# Fitting a minibinder to an EthD domain-containing protein

The site on this bacterial EthD domain-containing protein posed a mixed chemical problem. Its strands offered largely nonpolar side chains, while its helices placed nonpolar residues among acidic and basic ones. A binder for such a surface has to balance the reward for covering hydrocarbon against the cost of taking water away from polar groups.

Target sequence: MVKYTVLVTRKAGLTWEEYDAYWKNHHGTVVKSVPEFMRHVRKYVQGHLVKGAMPFGAAGGYDGIAELWFDSVEELETAFKEPRYLAIIRPDELKFADLEKCMTFITEEIQVV

Starting minibinder, 88 residues: FLPNYSKEEDKKAYKKAKKELIAEIKELLDELKELANDPNSKNAEENAELFEEFSGEFEELAGKEANADVSGKLALLAYAITQVIAAN

Co-folded model of the target and the binder:
């Protein structure tokens, strides 16, 4: 099992509130509408900044965290090559995220507790 | 989230997605129409209203050129119809 982590930079010209609302209220539905992508995904979690905690975490220059789990690196690669990911999900990502400024990681998890 | 991609591959994906989604939505609309005409369904009137609304949206989108906006709206339409069917 591997985890794909994305440190998300919001699209230029959006307020944080516009970005947060779009990702939270609209993008999740777009992703769920594409079973060809979702069949590869074991878990998808959106990390939204906690109000009142922004003075602690906002200094990093990122606006949120996306986390997706796959059975393997091969499944992850297959998922992001799906024609319907490219046609439907990726264009929707561009409505709220600056993909060139996002940072990505592929990791294995070690549970400490 | 992919930082790098080919725009030419995206255009091929839009055309493929539109063609496939049109076929899928036609089948979903046929299924919803059957639910709208089911005398045993408690939701028949509501399903008939939704069928008309979804059919109108479908016809509008099917007439447009394939692009990211059309493909996304078609996917959301298919998803919405699927959710209504599942609730019956």
């Amino acid at each position: 099992m591997v985890k794909y982590t994305v440190l998300v930079t919001r699209k230029a010209g959006l307020t944080w509130e516009e970005y947060d609302a779009y990702w939270k209220n609209h993008h999740g539905t777009v992703v769920k509408s594409v079973p060809e992508f979702m069949r590869h995904v074991r878990k998808y979690v959106q990390g939204h900044l906690v109000k009142g905690a922004m003075p602690f975490g906002a200094a990093g220059g990122y606006d949120g965290i996306a986390e997706l789990w796959f059975d393997s690196v091969e499944e992850l690669e297959t998922a992001f090559k799906e024609p319907r990911y490219l046609a439907i999900i990726r264009p929707d990502e561009l409505k709220f995220a600056d993909l060139e400024k996002c940072m990505t990681f592929i990791t294995e998890e070690i549970q400490v507790v | 989230f992919l930082p790098n991609y080919s725009k030419e591959e995206d255009k091929k994906a839009y055309k493929k997605a539109k063609k496939e989604l049109i076929a899928e939505i036609k089948e979903l609309l046929d299924e919803l129409k059957e639910l709208a005409n089911d005398p045993n369904s408690k939701n028949a009137e509501e399903n008939a209203e939704l069928f008309e609304e979804f059919s109108g949206e479908f016809e509008e989108l099917a007439g447009k050129e394939a692009n990211a906006d059309v493909s996304g709206k078609l996917a959301l339409l298919a998803y919405a119809i699927t959710q209504v069917i599942a609730a019956n």

All structures and binding effects here came from calculation, not experiment. The binder met the target through its N-terminal loop, helix 1 and helix 3. Each variant was built on, and compared with, the working design, meaning the best one up to that point.

## 1. A68→F

Carrying A68→F, the binder was predicted to be impaired in binding relative to the start. In helix 3, A68 had rested against target P91. The variant could not be placed reliably, so crowding by the larger ring was only a possible explanation. Alanine stayed.

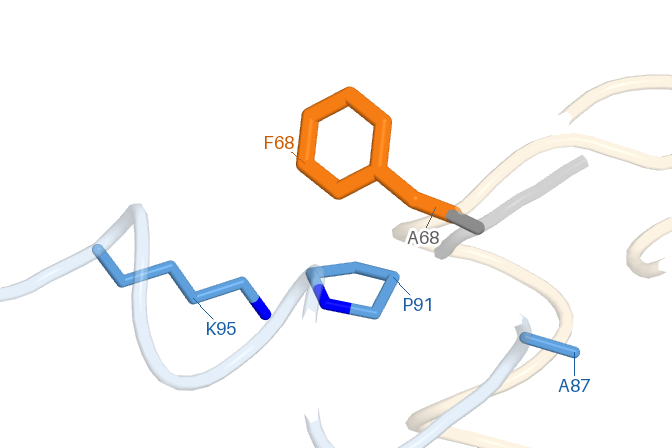
A68→F near target A87, P91 and K95, with the old side chain gray, the new one orange and target residues blue. Only one of the repeated predictions is pictured each time, with dashes for its possible hydrogen bonds; the text goes by what most predictions agree on, which may be fewer bonds.

## 2. L76→H

The binder was altered by L76→H, and its modelled grip was thereby loosened. This helix 3 leucine had covered target T29 and V30. No dependable pose emerged, but a polar imidazole plausibly suited their methyl groups less well. Leucine remained.

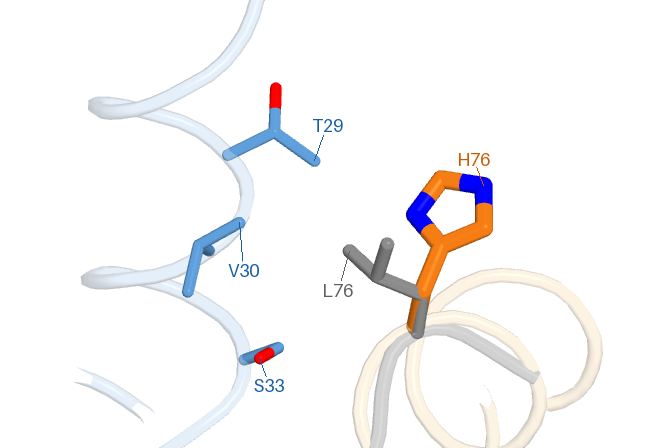
L76→H, laid onto the earlier design's pose, with target T29, V30 and S33.

## 3. L2→G

Scoring L2→G suggested better binding. In the N-terminal loop, L2 had touched target F80 and Y85, with a backbone hydrogen bond to target R90. Glycine bonded through its backbone to Y85 instead, while binder P3 reached target F80 and binder Y5 reached target L94. Its flexibility may have let the loop settle more comfortably. G2 entered the working design.

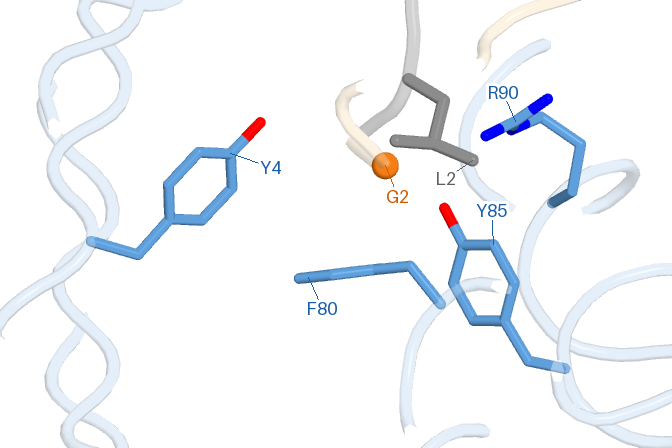
L2→G with target Y4, F80, Y85 and R90.

## 4. N4→I

With N4→I, predicted affinity fell. The loop asparagine had lacked a steady partner, whereas isoleucine met target E100. Binder P3 traded target F80 for a backbone hydrogen bond to target R90, and binder Y5 left target R90 and L94 for L86. The rearrangement apparently cost more than it returned, and N4 was retained.

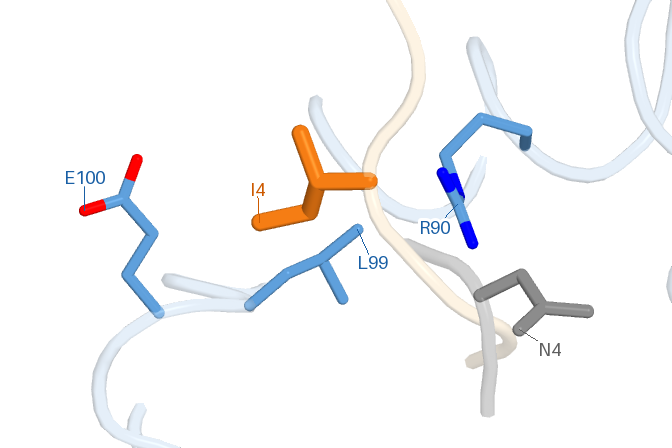
N4→I, with the old binder laid onto the new pose, beside target R90, L99 and E100.

## 5. K16→V

According to the model, K16→V likely enhanced binding. The helix 1 lysine had only grazed target P83, and valine made no lasting contact, so the contacts did not explain the gain. V16 was carried forward.

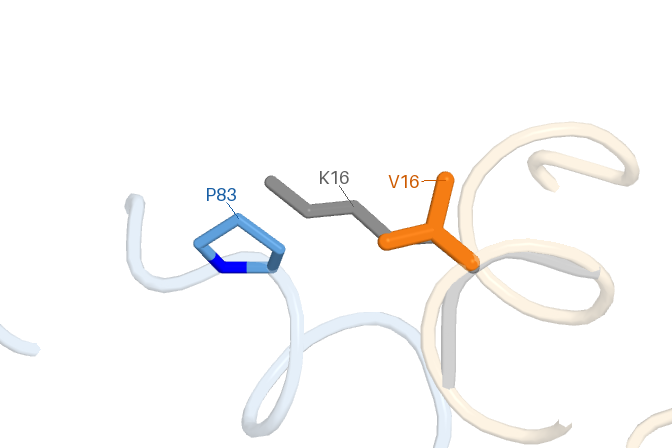
K16→V beside target P83.

## 6. E24→K

Carrying E24→K, the binder was greatly impaired in computed binding. On helix 1, E24 had formed a salt bridge with target R84, despite lying near the like charge of target E36. Lysine engaged neither steadily, although binder E20 now leaned against R84. Losing the bridge and putting a positive charge near arginine probably accounted for the decline. E24 stayed.

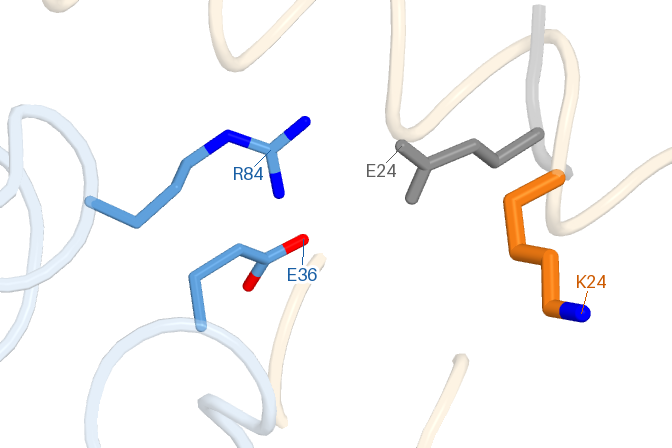
E24→K with target E36 and R84.

## 7. N40→K

The replacement N40→K loosened the predicted grip considerably. Neither residue at this loop position touched the target consistently, leaving the loss unexplained by contacts. The variant was set aside.

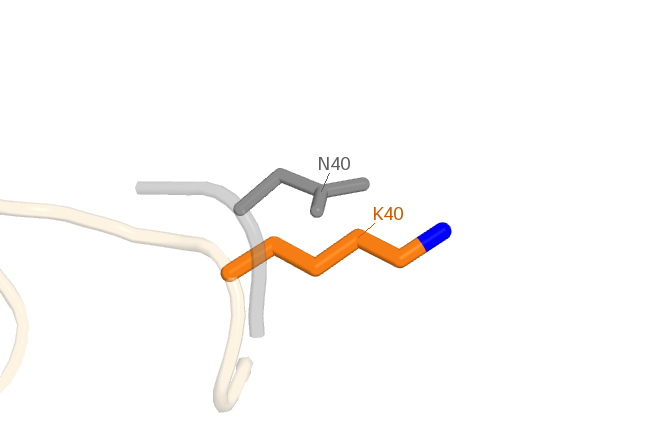
N40→K, with no target residue close enough to be drawn.

## 8. D10→H

Scoring D10→H suggested much better binding. The helix 1 aspartate had had no stable partner. Histidine hydrogen-bonded to the backbone of target L86 and lay against both L86 and target R90, probably benefiting from a ring that offers flat surface and polar nitrogens together. Binder P3 exchanged its contact with target F80 for a backbone hydrogen bond to R90, and binder S71 met target A87. H10 joined G2 and V16 in the working design.

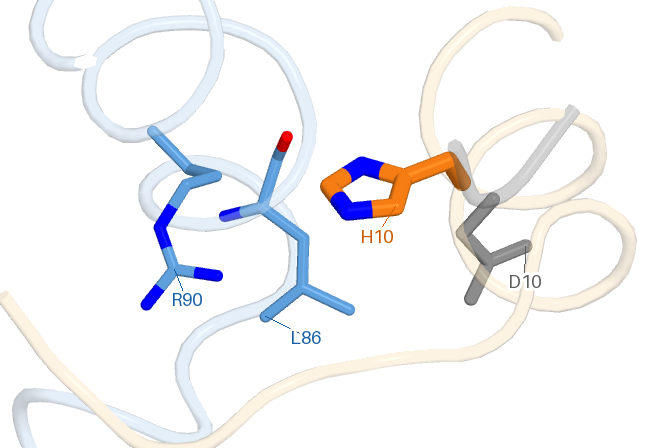
D10→H with target L86 and R90.

## 9. S71→D

With S71→D, expected affinity fell sharply. The helix 3 serine had sat against target A87, whereas aspartate merely brushed target A87 and I88. These nonpolar neighbours presumably offered a carboxylate nothing in return for displaced water. Serine was kept.

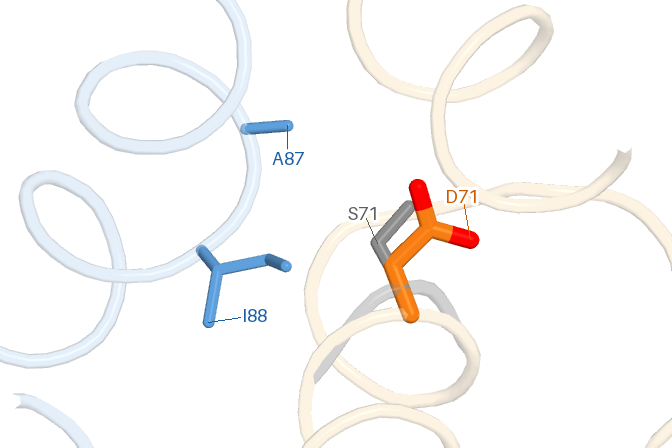
S71→D beside target A87 and I88.

## 10. E24→D

By the model's account, E24→D likely diminished binding. Aspartate preserved the salt bridge to target R84 and no longer lay close to target E36. However, binder Y14 lost target P91 as binder A13 gained target P83. Bridging with a shorter side chain may have shifted helix 1, so charge alone seemed insufficient. Glutamate remained.

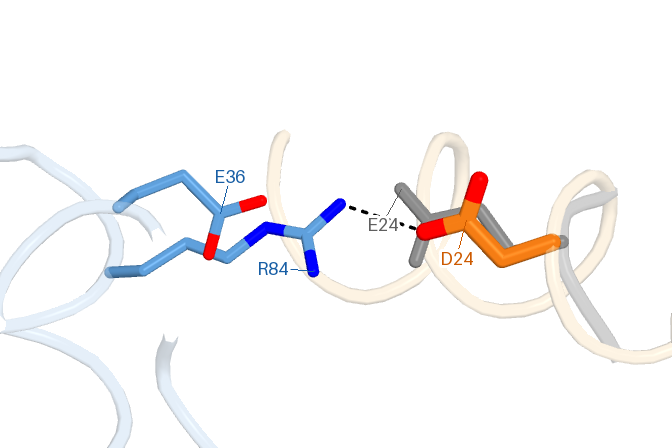
E24→D with target E36 and R84.

## 11. G2→Y

Carrying G2→Y, the binder was predicted to bind less well than the working design. Tyrosine kept the backbone hydrogen bonds that glycine by then made to target Y85 and R90, and added contact with target F80. Binder Y5 also reached R90. Leucine and tyrosine had thus both touched F80 yet trailed glycine, suggesting that backbone freedom mattered more here than added surface. G2 stayed.

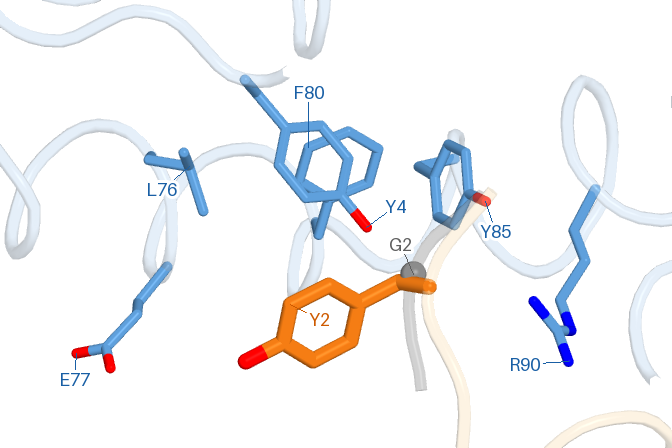
G2→Y among target Y4, L76, E77, F80, Y85 and R90.

## 12. A75→N

The binder was altered by A75→N, which loosened its computed grip. Like alanine, asparagine at this helix 3 position touched target I88, and it added a hydrogen bond to target S33, while binder Y5 gained target R90. But binder L76 lost target T29 and V30, and binder Y79 lost target K32. The new bond apparently came at the expense of neighbouring packing. Alanine was retained.

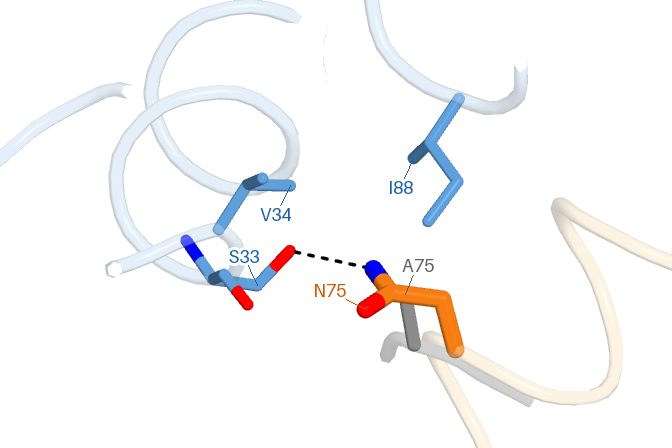
A75→N with target S33, V34 and I88.

## 13. G72→Y

Scoring G72→Y suggested much poorer binding. Glycine had made glancing contact with target I88, while tyrosine reached target V30 instead. The ring may have been too bulky for helix 3 to sit comfortably, and the variant was dropped.

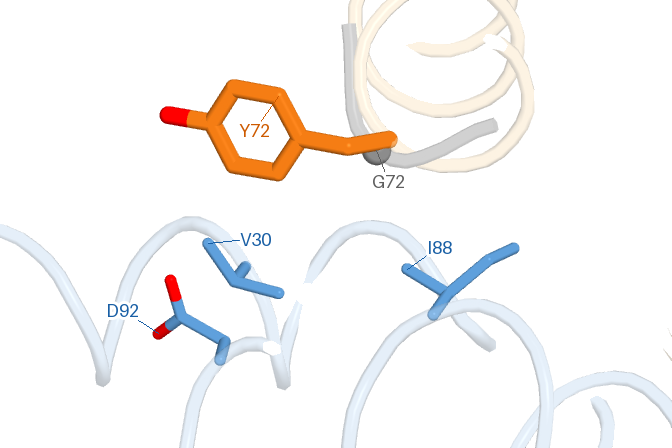
G72→Y with target V30, I88 and D92.

## 14. Y79→N

With Y79→N, modelled affinity fell steeply. The helix 3 tyrosine had spanned target T29, K32 and S33, but asparagine reached only S33. A small amide probably could not replace the broad aromatic surface. Y79 remained.

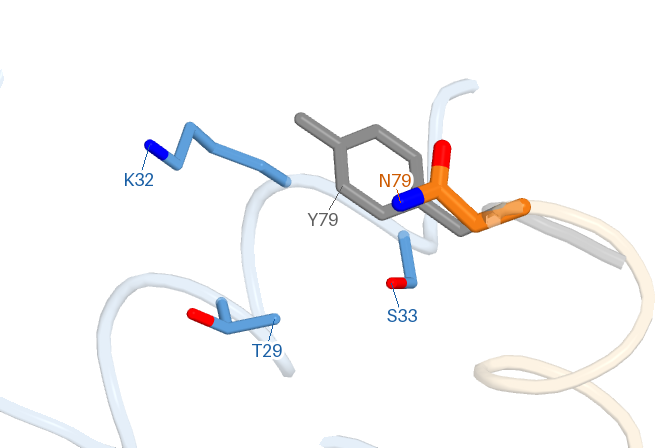
Y79→N with target T29, K32 and S33.

## 15. S71→I

The model indicated that S71→I likely diminished binding greatly. Isoleucine kept serine's contact with target A87 and added target I88, while binder Y5 gained target R90. Since charged and nonpolar replacements had both fared badly, limited room was a plausible shared cause. Serine stayed.

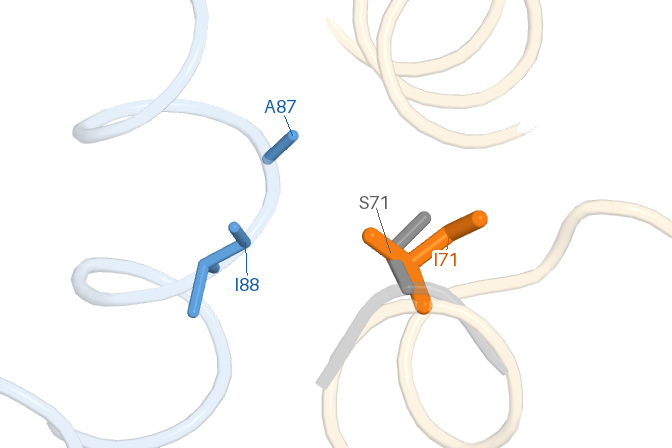
S71→I beside target A87 and I88.

## 16. F1→V

Carrying F1→V, the binder was essentially unchanged in predicted binding. The terminal phenylalanine had nestled among target V6, V8, E93, F96, A97, L99 and C102, of which valine packed against only L99. Backbone hydrogen bonds to target Y4 and E93 survived, although that to target Y85 did not. The surviving bonds may have mattered more than the ring. The working design kept F1.

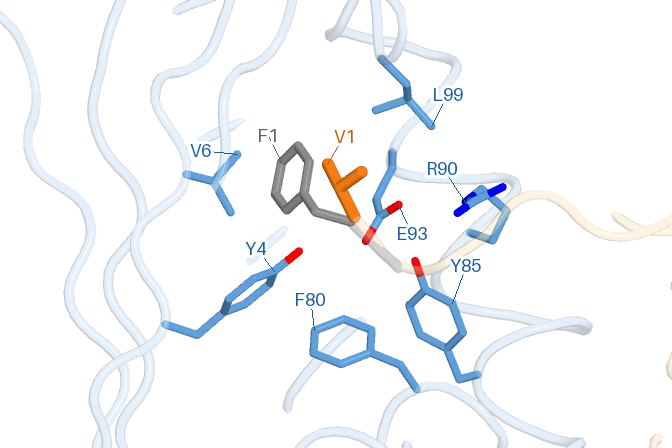
F1→V among target Y4, V6, F80, Y85, R90, E93 and L99.

## 17. Y79→D

Once altered by Y79→D, the binder had a much looser predicted grip. Like asparagine, aspartate retained target S33 but lost target T29 and K32, forming no salt bridge with that lysine. This again pointed to lost ring surface, and tyrosine was kept.

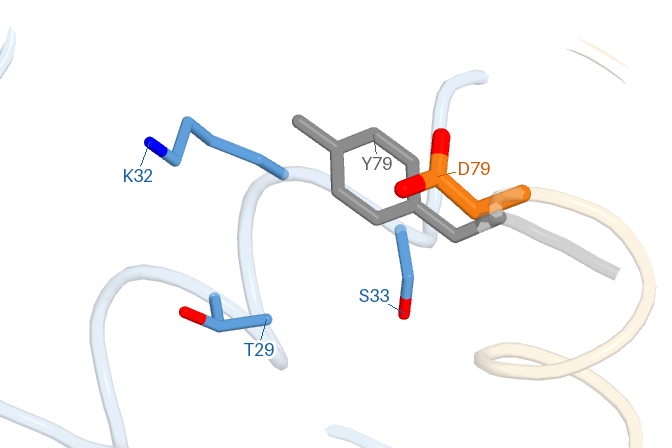
Y79→D with target T29, K32 and S33.

## 18. A13→T

Scoring A13→T suggested far poorer binding. On helix 1, alanine had touched target A87. Threonine added target L86, but binder S71 lost its hold on A87. The branched side chain, also less favourable in helices, may have disturbed a close fit. Alanine remained.

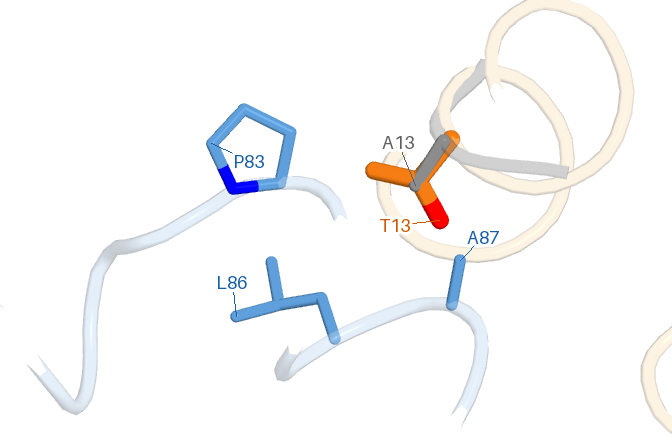
A13→T with target P83, L86 and A87.

## The resulting design

The best design combined L2→G + D10→H + K16→V. It was predicted to bind far better than the start, with a confidently modelled interface.

Final sequence: FGPNYSKEEHKKAYKVAKKELIAEIKELLDELKELANDPNSKNAEENAELFEEFSGEFEELAGKEANADVSGKLALLAYAITQVIAAN

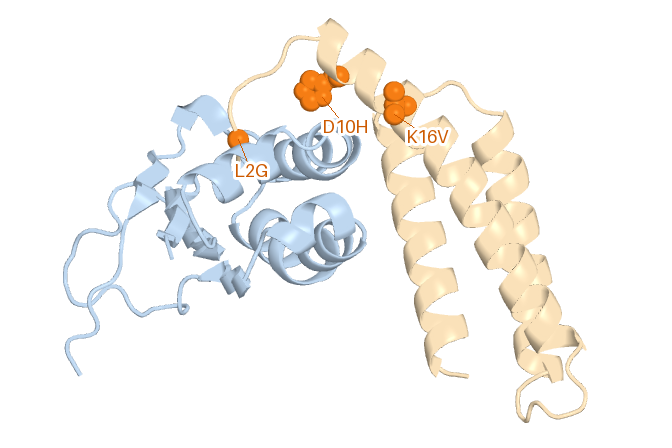
The whole final complex, with the target pale blue, the binder pale orange and side chains differing from the start as orange spheres.

## What the target asked of a binder

In the binder's N-terminal loop, the predictions favoured backbone hydrogen bonds to target Y4, Y85, R90 and E93, with glycine at position 2 and either phenylalanine or valine at position 1. On helix 1, they favoured histidine at 10 against target L86 and R90, and glutamate at 24, which shared target R84 with binder E20. Valine was preferred to lysine at 16 for no evident reason. On helix 3, they favoured leucine at 76 and tyrosine at 79, together covering target T29, V30, K32 and S33.

The predictions argued against enlarging binder A13, A68, S71, G72 or A75, the small residues facing target A87, I88 and P91. They also disfavoured shortening binder E24 or reversing its charge, shrinking binder Y79, and placing isoleucine at 4 or lysine at 40. Added contacts often accompanied poorer predicted binding, so each was best judged alongside the fit it disturbed.